Designing a nanobody against a Treponema RelE/StbE toxin

The target is a RelE/StbE family addiction module toxin from Treponema: MANNWIVEFYETKAGEKPSLDFINTLEIKLKAKVFRDLGLLENKGNELRLPYSQHIDDGIFELRTIQGNNIVRHLYFFIIEKKIIITHGFRKKTQKTPLSEIQRAKDYRTDYLNRNLEAGGKK

The starting nanobody, numbered sequentially along its chain: QVQLVESGGGLVQPGGSLRLSCAASGSAFGYSAIGWYRQAPGEQRESVASMYGPFYIVYADSVKGRFTISRDNAKNTVALQMNSLKPEDTAVYYCHAIDFPGDDDDEYWGQGTQVTVSS

Modelled complex:
Amino acid sequence: MANNWIVEFYETKAGEKPSLDFINTLEIKLKAKVFRDLGLLENKGNELRLPYSQHIDDGIFELRTIQGNNIVRHLYFFIIEKKIIITHGFRKKTQKTPLSEIQRAKDYRTDYLNRNLEAGGKK
Amino acid sequence: QVQLVESGGGLVQPGGSLRLSCAASGSAFGYSAIGWYRQAPGEQRESVASMYGPFYIVYADSVKGRFTISRDNAKNTVALQMNSLKPEDTAVYYCHAIDFPGDDDDEYWGQGTQVTVSS
Repeated sequence: MANNWIVEFYETKAGEKPSLDFINTLEIKLKAKVFRDLGLLENKGNELRLPYSQHIDDGIFELRTIQGNNIVRHLYFFIIEKKIIITHGFRKKTQKTPLSEIQRAKDYRTDYLNRNLEAGGKK
Repeated sequence: QVQLVESGGGLVQPGGSLRLSCAASGSAFGYSAIGWYRQAPGEQRESVASMYGPFYIVYADSVKGRFTISRDNAKNTVALQMNSLKPEDTAVYYCHAIDFPGDDDDEYWGQGTQVTVSS
């Protein structure tokens, strides 16, 4: 309650939620830990740091979940009103986050903002 | 150390309702996974309903629309409201939780409570 950040899962125009779809493919303990880490993100918001989170590129952040030998990442971005939008998740295959995953998160962000943006625009 | 204690099981006629409760002692599970599994005689234990923090609730297909999981964080309890019960719902129901004190996982099971749906 102290921080009141709100985590939201991005929903495509077709109504799919890529992050939840990915999470639902995970083994039970890894899935549970992803949600634990989302809880940390909701509590800390922009104060969450390594080893759980880091900025990747142009306002895209990475939540890092490790359970045993399994490593998954979820990309997210911040918007106004203390909202955190989780775009999607993937299994770690390389040390650096692939450019394709970063671009995917940016494309989802653009779609989200275009469909939900009330900012700055004049009628 | 977390302990889970179930209550609310019993014998009920088809079409009836029961409400199971799971009390957690020790630390609270605000963002941990907590839920209900069941095991019928001769069957493997199966997930019934799980709650993942405030973010997500999942139900087995066989219980969707009939069962509702809920949480009372102030009392550290999780409930399973079971409506429109069928003989196929007869099983021992277990409260289950996964917590991450530090970064290591701890998994907890209750002792189980019997639910019997029979004429």

All structures and binding effects here are model predictions, and experiments might show something different.

1. The first mutant is Y31->V + Y52->K + F55->I. In the nanobody's CDR2, Y52 rests against the target's I28, K31, A32 and F35, while F55 covers V7, F9, F35, L38, G39 and E42. Y31, in CDR1, has no steady contact. Predicted affinity falls sharply, so the starting design remains the parent sequence. The mutant cannot be placed reliably on the target. Losing two aromatic rings from a largely hydrophobic surface is a likely cause, though the swaps cannot be judged separately.

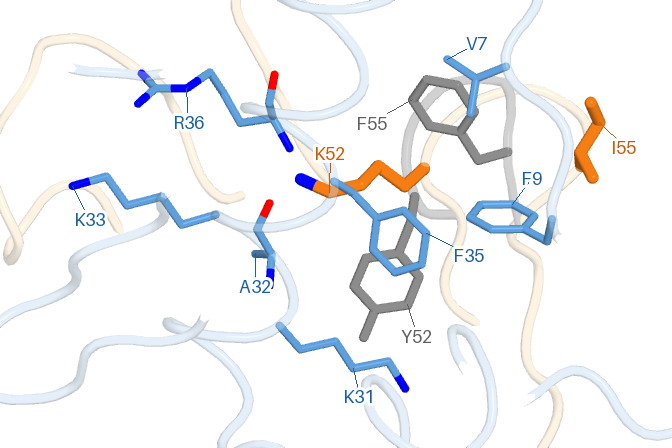
F55->I and Y52->K laid onto the earlier pose near the target's V7, F9, K31, A32 and F35, with old side chains in gray, new ones in orange and target residues in blue. Throughout, dashed lines are the polar contacts of just the one model drawn; a bond that most other predictions lack is treated as absent in the text.

2. D105->E lengthens an acidic CDR3 side chain that forms a salt bridge with the target's K29 and a hydrogen bond with its Q67. Predicted binding is about the same, and the parent sequence stays. Glutamate keeps both interactions, probably because the flexible lysine can follow the charge. Elsewhere, the nanobody's F100 reaches Q67 and its F55 loses some contacts.

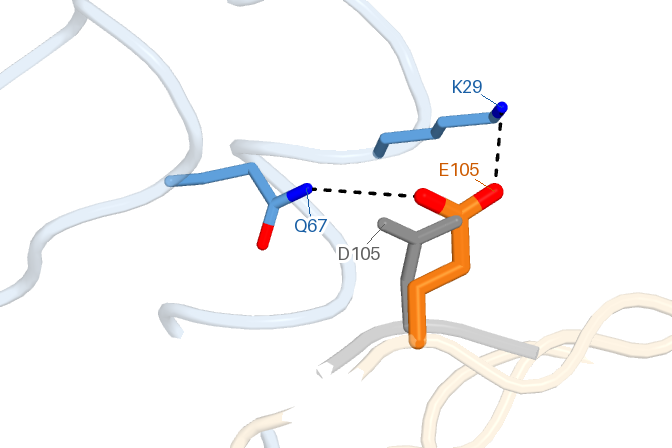
D105->E beside the target's K29 and Q67.

3. G53->A adds a methyl group in CDR2, where the glycine makes no steady contact with the target. The swap is predicted to weaken binding and is dropped. The alanine only grazes the target's F35, while the nanobody's F55 loses V7, F9 and F35. Glycine allows backbone angles that other residues resist, and the loop may need them to seat F55.

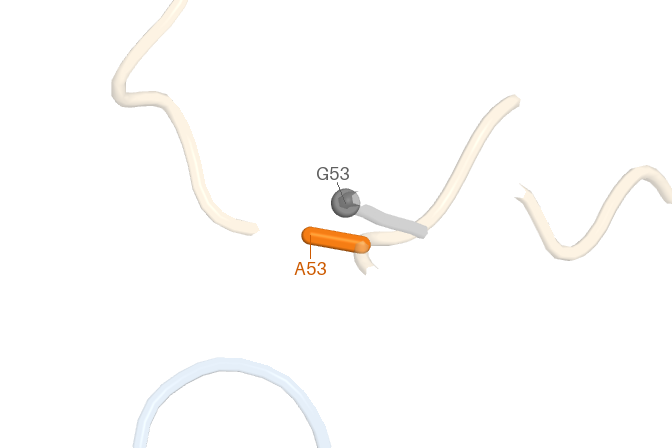
G53->A, with no target residue close enough to be drawn.

4. Next comes A33->M + P54->R + F100->W. The nanobody's A33 and P54 just brush the target's A32 and E42, respectively. F100, in CDR3, lies against A32, K33 and R36 and hydrogen-bonds to R36 through its backbone. Predicted affinity falls, and the parent sequence is kept. Each new residue finds a partner: M33 meets I28, R54 forms a salt bridge with E42, and W100 trades A32 for K29 and Q67. But the nanobody's Y52 loses I28, and its D103 loses a backbone hydrogen bond to K33 and a salt bridge to R36. The larger side chains may disrupt more than they add.

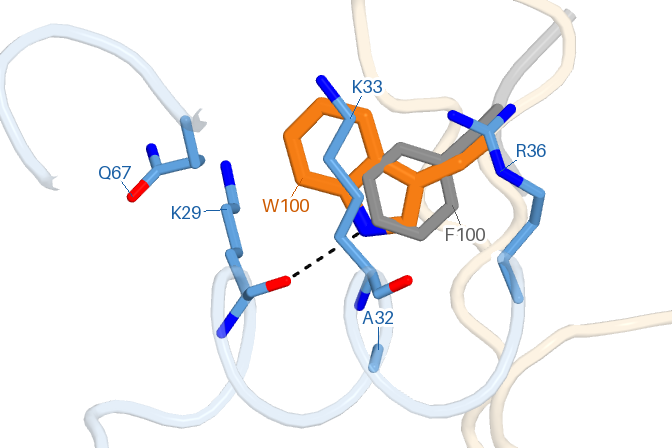
F100->W among the target's K29, A32, K33, R36 and Q67.

5. Y52->V puts a small branched side chain in place of the nanobody tyrosine that spans the target's I28, K31, A32 and F35. This is predicted to weaken binding greatly, and it is not kept. Valine still touches I28, K31 and A32 but misses F35. The loop rearranges, with P54 moving onto F35, Y56 gaining contacts at the target's L20 and I23, and F55 leaving V7, L38 and G39. The tyrosine ring probably both covers the helix and keeps its neighbors in position.

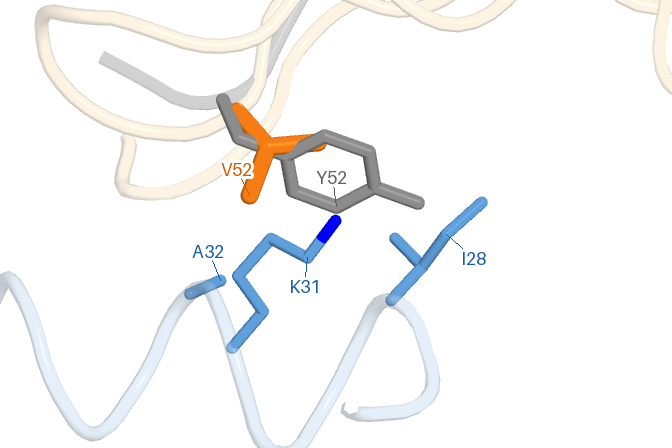
Y52->V near the target's I28, K31 and A32, with the old binder laid onto the new pose.

6. Y31->M replaces the CDR1 tyrosine, which has no lasting contact with the target. Predicted affinity holds level, leaving the parent sequence as it is. Methionine finds no steady partner either, so this side chain seems to contribute little.

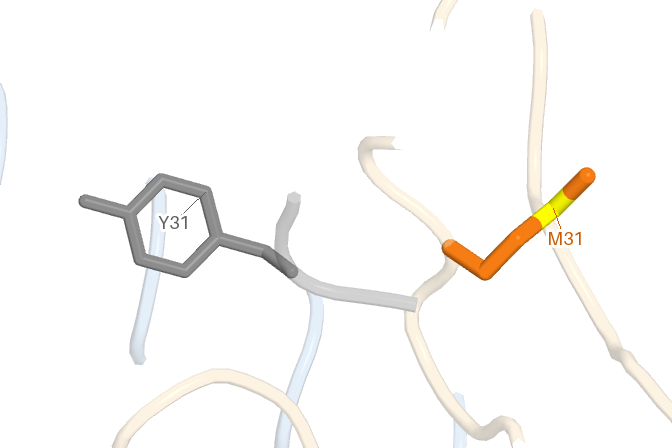
Y31->M with the old binder laid onto the new pose and no target residue near enough to show.

7. In Y31->G + Y56->I + G102->A, the same CDR1 tyrosine changes along with two contact residues. The nanobody's Y56 touches the target's L20, N24 and F35 and hydrogen-bonds to N24, while the backbone of G102 bonds to R36. Predicted binding is essentially unchanged, and the swaps are set aside. I56 keeps L20 and F35 but loses N24. A102 lets go of R36, and G31 gains a backbone-to-backbone hydrogen bond with it. Gains and losses may cancel, but position 56 does not appear to require a ring.

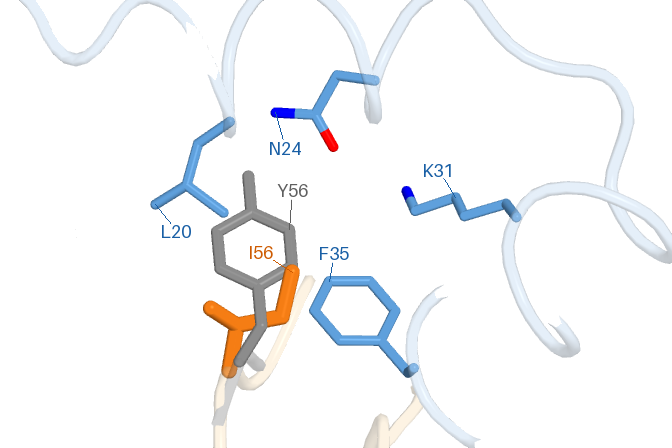
Y56->I beside the target's L20, N24, K31 and F35.

8. F100->W now appears alone, enlarging the CDR3 ring that sits against the target's A32, K33 and R36. Predicted affinity falls steeply, so the phenylalanine stays. Tryptophan touches K33 and R36 but loses A32 and the backbone hydrogen bond to R36. The nanobody's D103 also loses its bond to K33, and its F55 and Y56 lose contacts at V7 and N24. In both tryptophan mutants the ring leaves A32, which suggests it is too large for the space over that small residue.

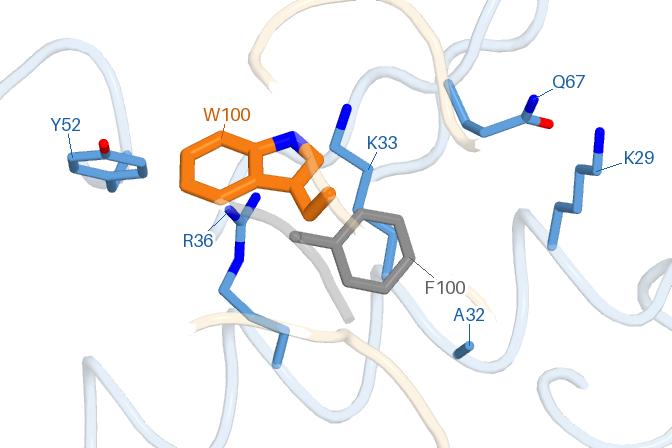
F100->W with the target's K29, A32, K33, R36, Y52 and Q67.

9. G30->A + S32->D + Y56->Q changes two CDR1 residues with no steady contacts, plus the tyrosine that meets the target's L20, N24 and F35. The mutant is predicted to strengthen binding and becomes the parent sequence. Q56 hydrogen-bonds to both N24 and K31 while still touching F35. D32 contacts R36, and A30 has no steady partner. In CDR3, F100 gains Q67, but D103 loses its salt bridge to R36 and D105 its hydrogen bond to Q67. An amide can both donate and accept hydrogen bonds, so glutamine plausibly suits this polar edge, although no single swap can claim the gain.

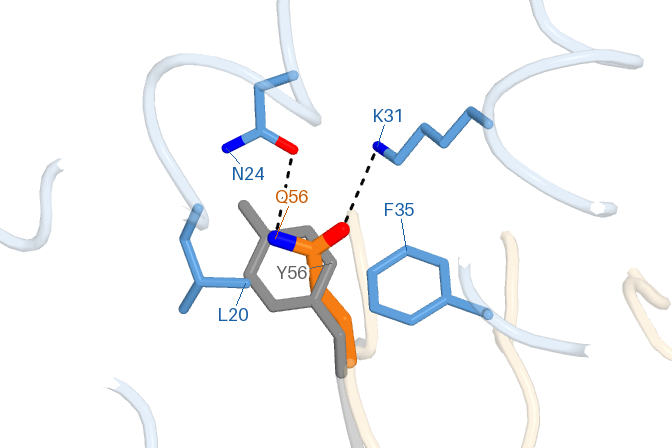
Y56->Q near the target's L20, N24, K31 and F35.

10. F100->Y adds a hydroxyl to the ring, which in the new parent sequence touches the target's K29, A32, K33, R36 and Q67. Predicted affinity falls, and the swap is discarded. Tyrosine keeps A32, K33 and R36 and gains a hydrogen bond to the backbone of K29. However, the nanobody's D32 leaves R36, and D103 again loses its backbone bond to K33. As with tryptophan, a bigger ring seems to unsettle the neighboring loop.

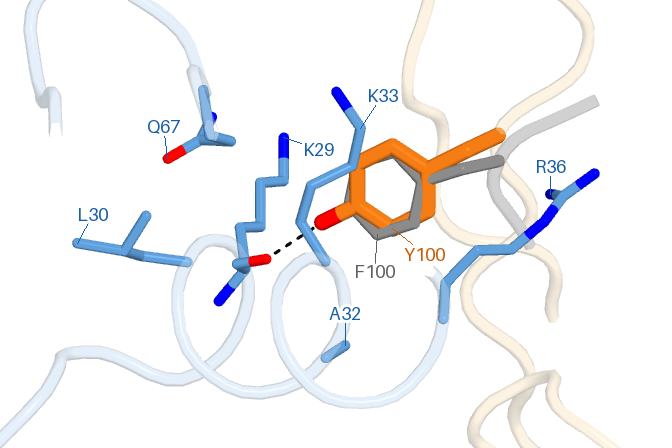
F100->Y among the target's K29, L30, A32, K33, R36 and Q67.

11. Y52->L + F100->Y + D105->T alters both CDR2 and CDR3. The nanobody's Y52 currently touches the target's K31, A32 and F35, F100 lies along the same helix from K29 to R36, and D105 pairs with K29. The combination is predicted to weaken binding severely and goes no further. No dependable bound structure emerges. Y100 is already unfavorable alone, and removing the ring at 52 and the charge at 105 may compound the damage.

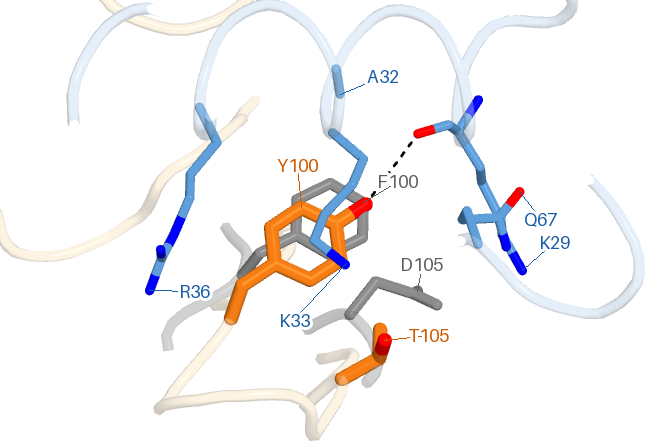
F100->Y and D105->T near the target's K29, A32, K33, R36 and Q67.

12. The next mutant is F55->N + D104->R + D105->E. The nanobody's F55 covers the patch formed by the target's V7, F9, F35, L38, G39 and E42. D104 has no steady contact, and D105 bridges to K29. Predicted affinity falls a long way, and the parent sequence stands. Neither N55 nor R104 holds onto the target, and Q56 loses its hydrogen bonds, while E105 keeps K29 and bonds to Q67. A small polar residue is a poor match for that greasy patch, making N55 the main suspect. The charge reversal at 104 could also hurt near such a basic helix.

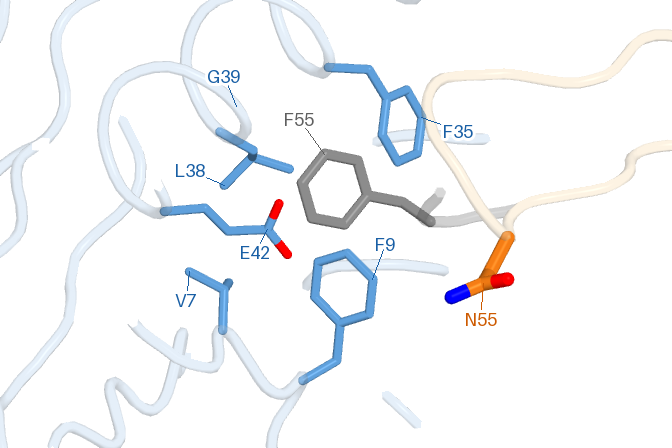
F55->N at the target's V7, F9, F35, L38, G39 and E42.

13. D105->E returns by itself, in a parent sequence whose aspartate pairs with the target's K29 but no longer bonds to Q67. Predicted binding hardly moves, so aspartate is retained. Glutamate keeps the salt bridge and recovers Q67, while the nanobody's D103 loses its backbone bond to K33. Either acid appears to serve here.

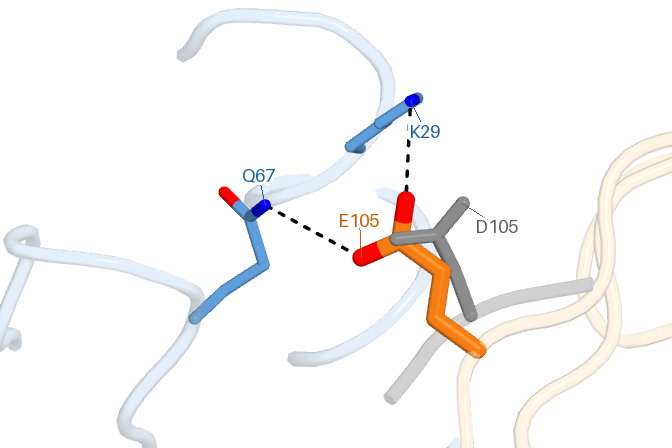
D105->E next to the target's K29 and Q67.

14. P54->L replaces the CDR2 proline that only skims the target's E42. A large fall in affinity is predicted, and the proline stays. Leucine makes no steady contact, and the nanobody's Q56 loses its hydrogen bond to K31. These small changes do not explain so large an effect. Proline's rigid backbone may help shape the turn that presents F55.

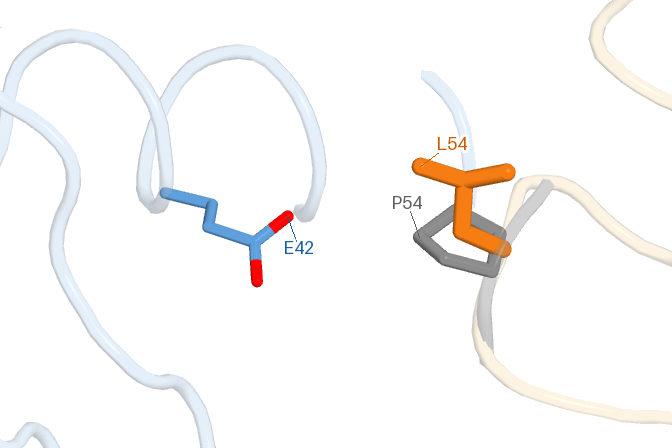
P54->L near the target's E42.

15. Q56->W puts a large aromatic residue where glutamine hydrogen-bonds to the target's N24 and K31 and touches F35. The swap is predicted to weaken binding markedly and is not carried forward. Tryptophan keeps only F35, and the neighboring F55 loses L38 and G39. Since tyrosine and isoleucine are both accommodated here, lost hydrogen bonds are probably not the whole story. Tryptophan's bulk may push F55 out of place.

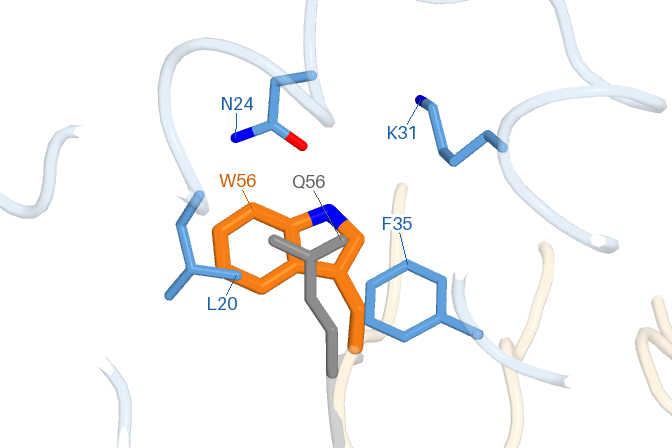
Q56->W beside the target's L20, N24, K31 and F35.

16. D32->S restores the original CDR1 serine in place of the aspartate that touches the target's R36. Predicted affinity rises, and this mutant becomes the parent sequence. Serine has no steady contact, but in CDR3, D103 regains its salt bridge to R36 and D105 its hydrogen bond to Q67. F100 gives up Q67, and G102 its backbone bond to R36. An acid beside an arginine looks attractive, yet D32 may have been competing with the better-placed D103.

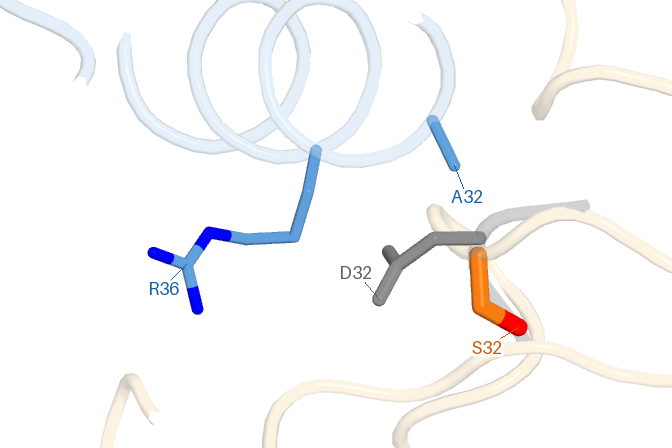
D32->S near the target's A32 and R36.

The best design overall carries G30->A + Y56->Q and is predicted to bind more strongly than the starting nanobody, with a confidently modelled interface. Neither swap is tested alone, though Q56 is the one that touches the target.

The final sequence is: QVQLVESGGGLVQPGGSLRLSCAASGSAFAYSAIGWYRQAPGEQRESVASMYGPFQIVYADSVKGRFTISRDNAKNTVALQMNSLKPEDTAVYYCHAIDFPGDDDDEYWGQGTQVTVSS

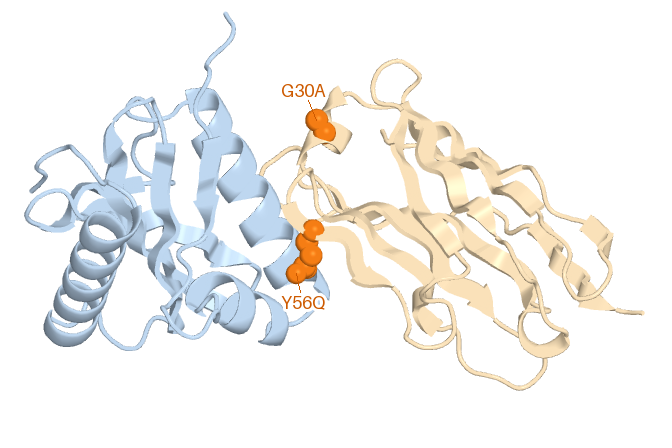
The final complex, with the target in pale blue, the nanobody in pale orange and the side chains that differ from the start as orange spheres.

The predictions favor a binder that covers the target's helix from I28 to E42 with well-fitted aromatic rings. That means tyrosine at nanobody position 52 over K31, A32 and F35, and phenylalanine at 55 in the hydrophobic patch around V7, F9, F35 and L38. Position 100 does best with phenylalanine against A32, K33 and R36, with I98 alongside on I28, K29 and A32. The nanobody's G53 and P54 are worth keeping, probably for the shape they give CDR2.

Around this core, the predictions favor polar partners: glutamine at 56 for the target's N24 and K31, aspartate at 103 for R36, and acids at 105 and 107 for K29. Position 105 accepts either acid, and position 31 tolerates some change. They disfavor smaller side chains at 52 and probably 55, larger rings at 100, tryptophan at 56, and an extra aspartate at 32.